Substitutions in a minibinder against a Flavobacteriales transcriptional regulator

The binding site on this Flavobacteriales transcriptional regulator posed a problem of mixed chemistry. Aromatic and aliphatic side chains lay among hydroxyls and charges of both signs, so a binder had to cover nonpolar surface while accommodating groups that favor water.

Target sequence: MKRSIEIDEKIFQDAVKFYGIIFNIPLLASKIYAYLLFDYERGGITFDEFVDVFSVSKSSVSTSISLLLNAQLIIDHSKMDERKRYFFINDEYKKIRFEKIVQKMQDELKLIDDLNNFKKVEDIEYNTKMEAYKALLNKNIINIQESLNKL

Starting minibinder, 94 residues: GREEAAALLEEIEELLEELEEARERGEDARDTMDEAVKVANEKFIELLALYPGNPDVEEVADELADVFYGDDPMSIDEVIELLRRAIALGRALQ

All structures and binding effects described here were computed, and none was measured. Each mutant was made from, and compared with, the best design so far, called the incumbent. Substitutions always refer to the binder.

The first mutant, F68->N, replaced a helix 3 ring that rested against target R85. Predicted affinity was essentially unchanged, and the substitution was not kept. N68 formed a backbone hydrogen bond with R85, binder Y69 gained contacts with target S66 and L69, and binder A65 lost target F47. These changes may have offset one another.

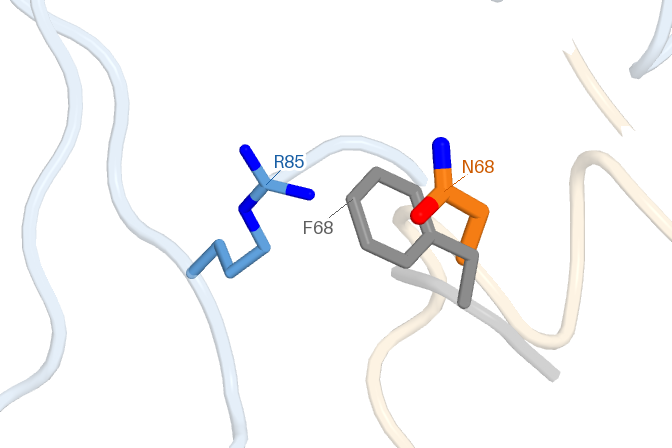
F68->N beside target R85, with the old side chain gray, the new one orange and target residues blue. Dashes in these pictures mark polar contacts in a single prediction; the text follows the consensus of the predictions, so the two can differ.

I45->Y changed a helix 2 residue that lay against target T63. This mutant scored below the incumbent. Tyrosine still touched T63, and binder Y69 gained a hydrogen bond to target S66, so the contacts did not explain the decrease. The ring was possibly too bulky here.

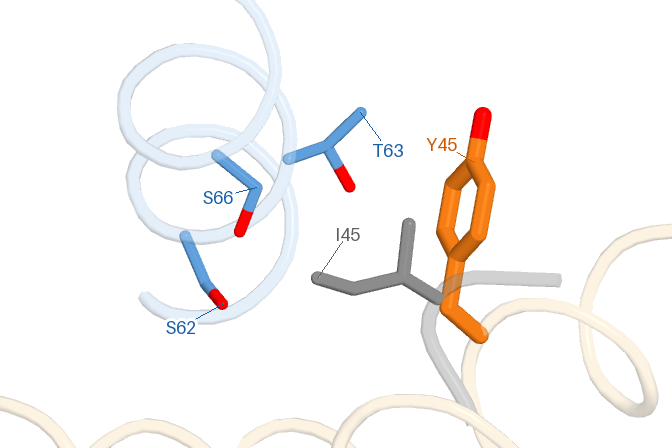
I45->Y with target S62, T63 and S66.

K38->S shortened a helix 2 side chain that had no persistent target contact. The mutant scored level with the incumbent and was set aside. Serine made no lasting contact either, suggesting that the lysine was dispensable, although helix 3 contacts shifted much as they had with F68->N.

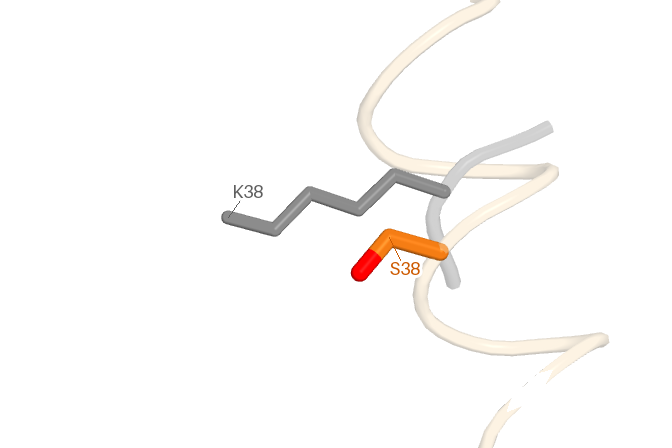
K38->S, with no target residue near enough to draw.

In helix 3, Y69->Q replaced a ring nestled among target F47, S62, I65, R85 and F87. Predicted affinity decreased sharply. The complex could no longer be modelled reliably, probably because a flexible amide could not supply the broad surface that tyrosine offered this largely nonpolar patch.

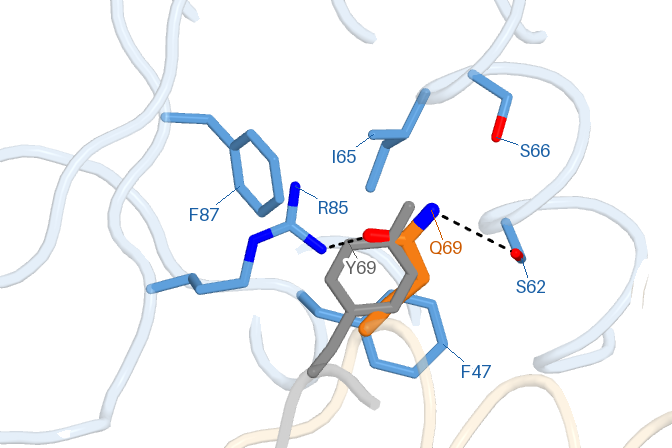
Y69->Q with target F47, S62, I65, S66, R85 and F87.

I45->Q put an amide in place of the isoleucine next to target T63. Predicted affinity held steady, and the incumbent remained. Glutamine only grazed target S62 and T63, which implied that close nonpolar contact at this position contributed little.

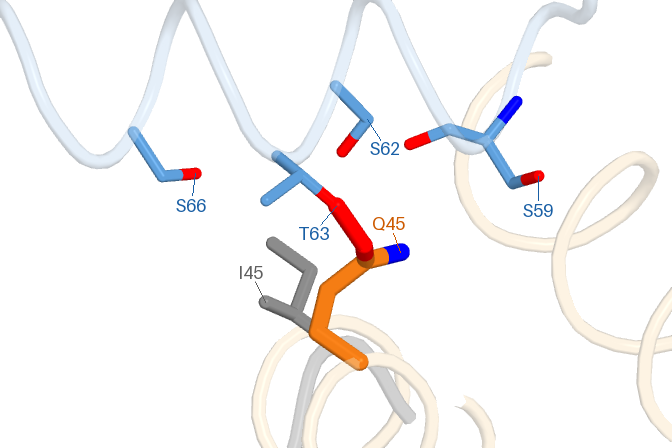
I45->Q with target S59, S62, T63 and S66.

D71->I removed a carboxylate from the loop after helix 3, where it touched target K84. The result scored below the incumbent. Isoleucine reached target F47, D48 and K84, and other contacts formed elsewhere, but binder N41 lost its hydrogen bond to target S62 and binder A65 lost target K58. Those losses, or removal of a negative charge near K84, may have outweighed the added packing.

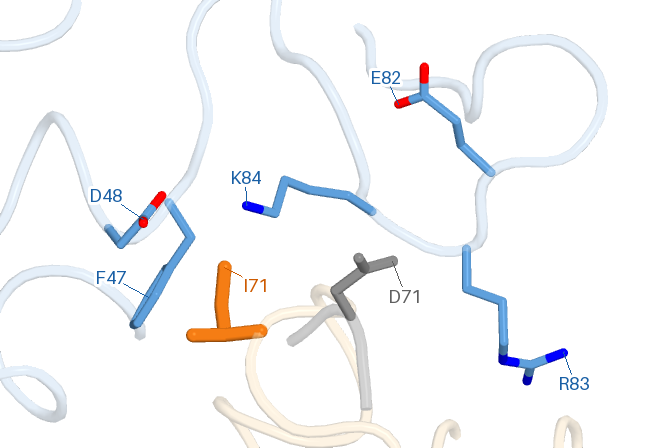
D71->I with target F47, D48, E82, R83 and K84.

The next mutant combined E10->A, at a helix 1 position without stable target contact, and F68->H, at the ring lying against target R85. Predicted affinity increased, and both substitutions were carried forward. A10 stayed out of contact, while H68 made a backbone hydrogen bond with R85. Binder Y69 added a hydrogen bond to target S66 and contact with target L69, and binder A65 lost target F47. The same changes had accompanied the neutral F68->N, so they did not explain the gain, and neither substitution could be credited alone.

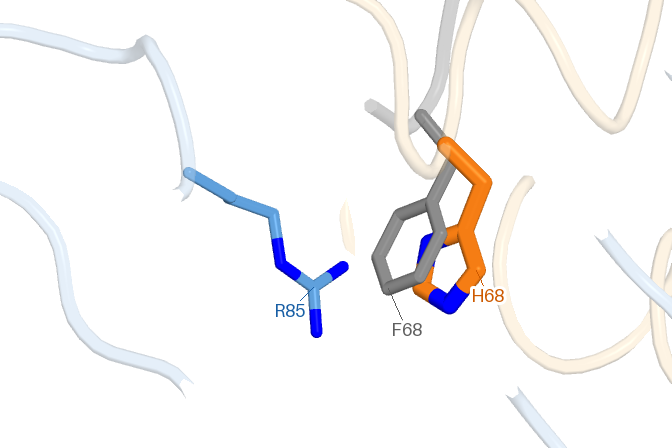
F68->H with target R85.

V67->D and Y69->S were made together in helix 3. The valine had only brushed target R83, whereas the tyrosine occupied the patch around target F47 and F87. The pair scored far below the incumbent and gave no dependable bound structure. Loss of the ring was the likely cause, although the new charge could have contributed.

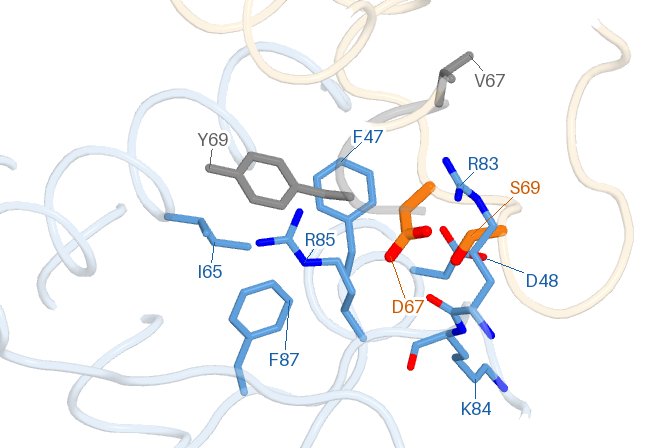
Y69->S and V67->D laid onto the earlier design's pose, with target F47, D48, I65, R83, K84, R85 and F87.

N41->Q lengthened the helix 2 amide that hydrogen-bonded to target S62, while Y69->V replaced the ring in the nonpolar patch. Predicted affinity decreased steeply, and the binder's placement became uncertain. Valine is nonpolar but was probably too short to span the patch, though its effect was not separated from that of Q41.

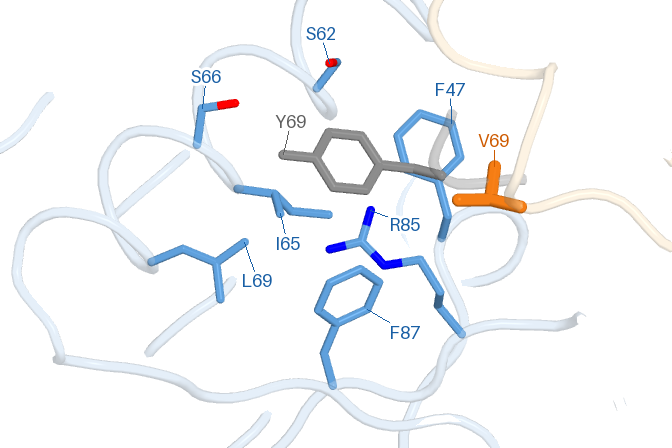
Y69->V with target F47, S62, I65, S66, L69, R85 and F87.

M74->W enlarged a loop residue with no sustained target contact. It scored above the incumbent and was retained. Tryptophan did not engage the target either, but nearby binder D71 now lay against target T46 and hydrogen-bonded to it. The larger side chain may have acted indirectly by positioning the loop.

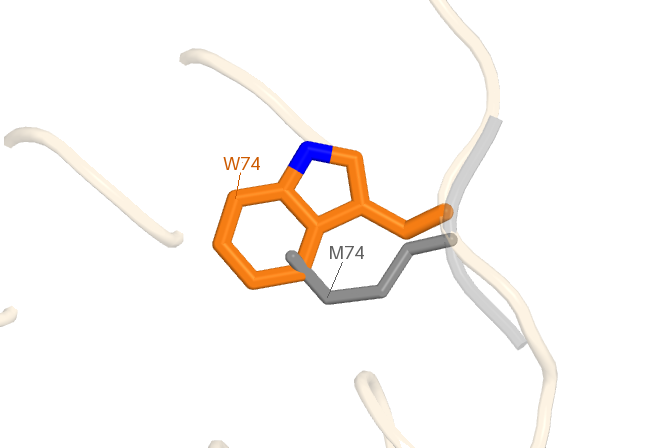
M74->W, with no target residue near enough to draw.

In helix 2, R30->W removed a positive charge that sat close to another on target R83. Predicted affinity stayed about the same, so arginine was kept. The indole rested against R83, but trading apparent repulsion for contact brought no evident benefit, perhaps because water already screened the charges.

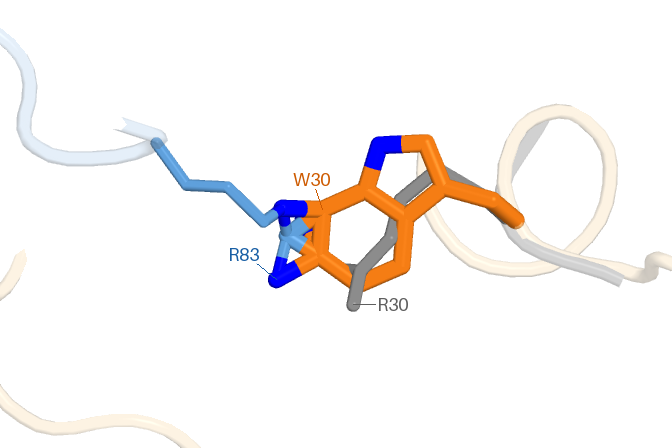
R30->W with target R83.

E14->R reversed a charge in helix 1, where glutamate had no lasting target partner. Predicted affinity increased, and this mutant became the incumbent. Arginine found no partner either, and the contacts offered no explanation. An effect on overall charge or helix stability was possible.

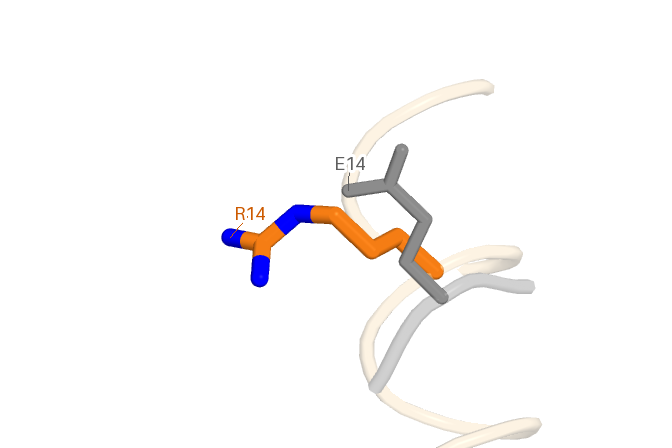
E14->R, with no target residue near enough to draw.

Y69->H exchanged the tyrosine that touched target F47, S62, I65, L69, R85 and F87 and hydrogen-bonded to target S66. The mutant scored far below the incumbent. Of these partners, histidine kept only F47. Binder H68 also lost its bond to target R85, and binder D71 traded target T46 for a backbone hydrogen bond with target D48. The smaller, more polar ring apparently could neither fill the patch nor hold its neighbors in place.

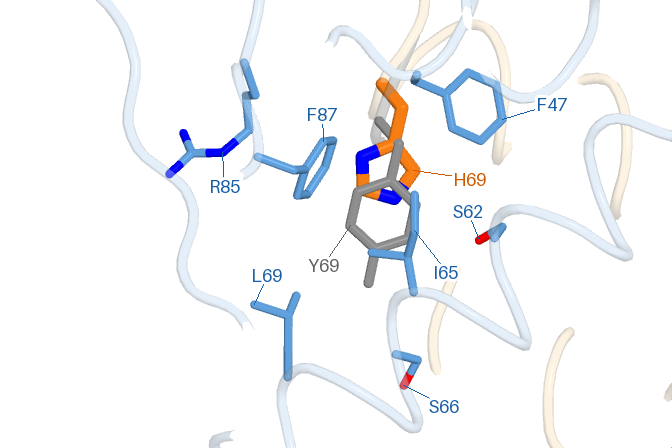
Y69->H with target F47, S62, I65, S66, L69, R85 and F87.

D34->N neutralized the helix 2 aspartate that formed a salt bridge with target R83. It scored on a par with the incumbent and was not adopted. Asparagine made no steady contact, suggesting that the bridge had been worth little, as is common for ion pairs exposed to water.

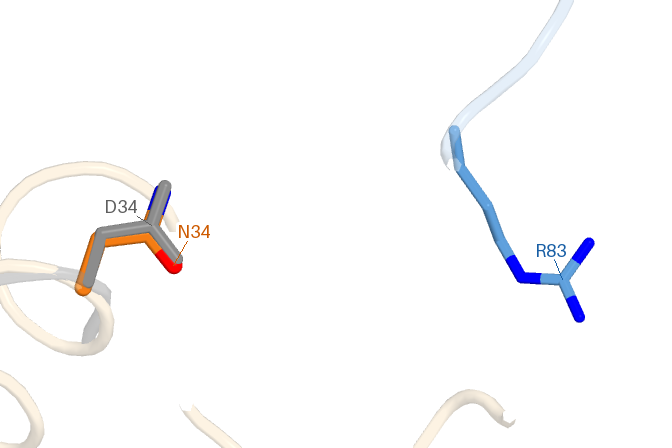
D34->N with target R83.

D62->N altered a helix 3 residue that touched target K58 and hydrogen-bonded to the backbone and side chain of target S59. There was no appreciable change in predicted affinity, and aspartate stayed. Asparagine lost the K58 contact but preserved the bonds to S59, so hydrogen bonding seemed to matter more than charge.

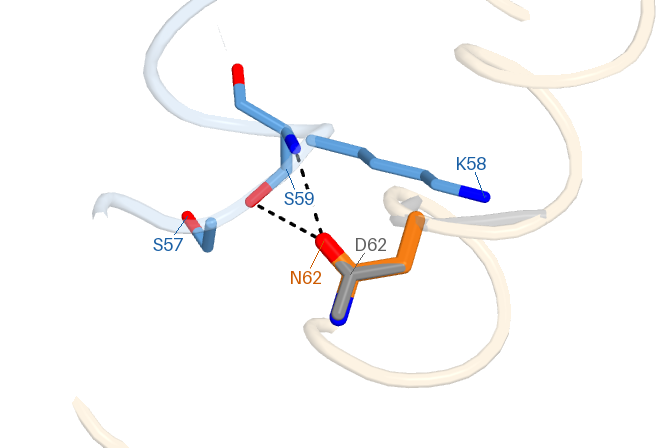
D62->N with target S57, K58 and S59.

H68->Q replaced the helix 3 histidine that had a backbone hydrogen bond with target R85. Predicted affinity decreased. That bond survived, but the one between binder N41 and target S62 disappeared. Since asparagine, histidine and glutamine all bonded to R85, the advantage of histidine over glutamine probably lay elsewhere, perhaps in how it seated the binder.

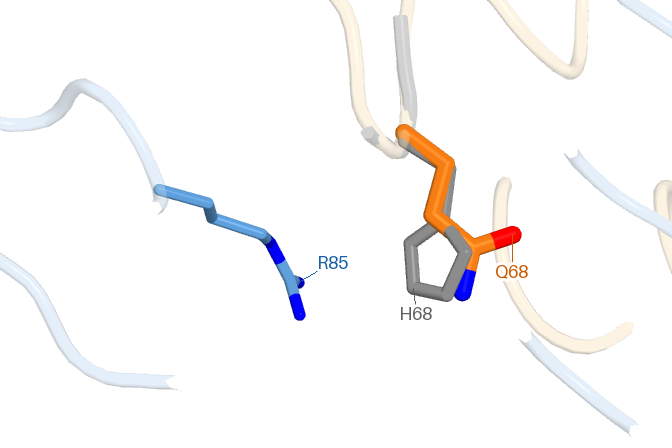
H68->Q with target R85.

A61->V and D62->M changed adjacent helix 3 residues, of which alanine had skimmed target S59 and aspartate had hydrogen-bonded to it while touching target K58. A large decrease in predicted affinity followed, with no reliable binding geometry. Methionine presumably could not replace the hydrogen bonds, and valine may have crowded the site, but neither was tested alone.

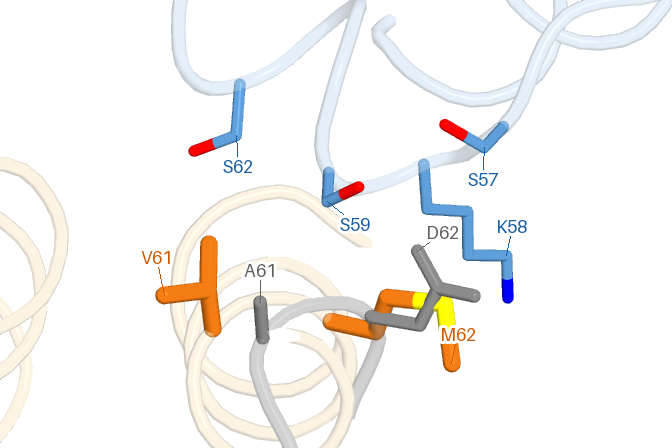
D62->M and A61->V with target S57, K58, S59 and S62.

D62->E extended the carboxylate at target K58 and S59 by one methylene. The mutant scored about even with the incumbent and did not replace it. Glutamate kept the existing contacts, reached target S57 and added a hydrogen bond to the K58 backbone. The position appeared to tolerate different lengths so long as it offered a hydrogen-bond acceptor.

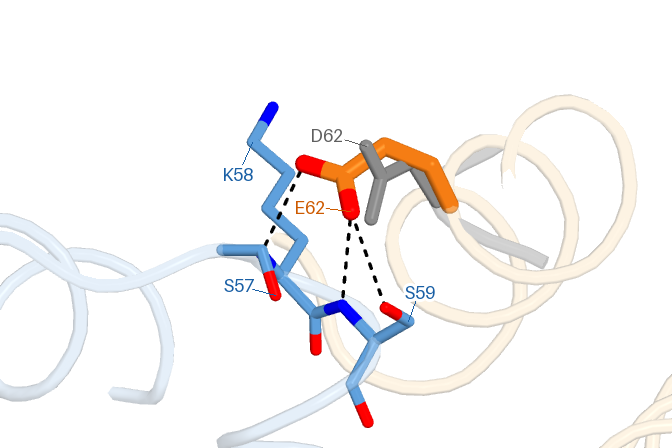
D62->E with target S57, K58 and S59.

The best design carried E10->A, E14->R, F68->H and M74->W. Its predicted affinity was far above that of the starting design, and its interface was modelled with confidence.

Final sequence: GREEAAALLAEIERLLEELEEARERGEDARDTMDEAVKVANEKFIELLALYPGNPDVEEVADELADVHYGDDPWSIDEVIELLRRAIALGRALQ

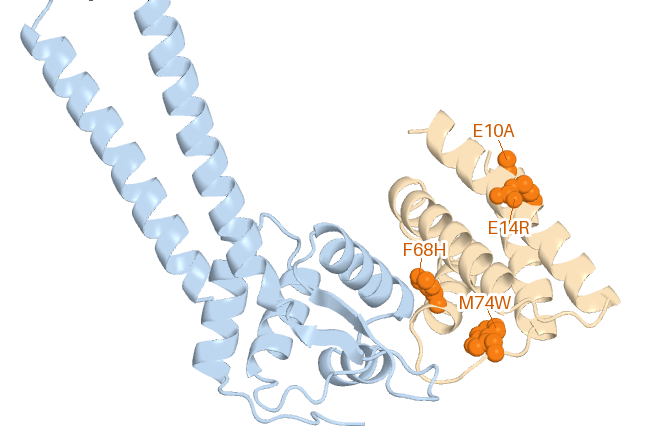
The final complex, with the target pale blue, the binder pale orange and side chains differing from the start as orange spheres.

Above all, the predictions favored tyrosine at binder position 69, covering target F47, I65, L69 and F87 and hydrogen-bonding to target S66. Every mutant lacking it scored far below its incumbent. Binder position 62 suited an acceptor for target S59, with aspartate, asparagine and glutamate performing alike. Histidine was preferred to glutamine at 68, and aspartate to isoleucine at 71, near target T46 and K84. The bond from binder N41 to target S62 appeared worth preserving, although the evidence was indirect, and the salt bridge from binder D66 to target K58 went untested.

Single changes opposite target R83 made little difference, whereas binder W74 and R14 increased predicted affinity without steady target contact. The predictions disfavored a smaller residue at 69, tyrosine at 45 and the nonpolar pair at 61 and 62, and they did not consistently reward additional contacts.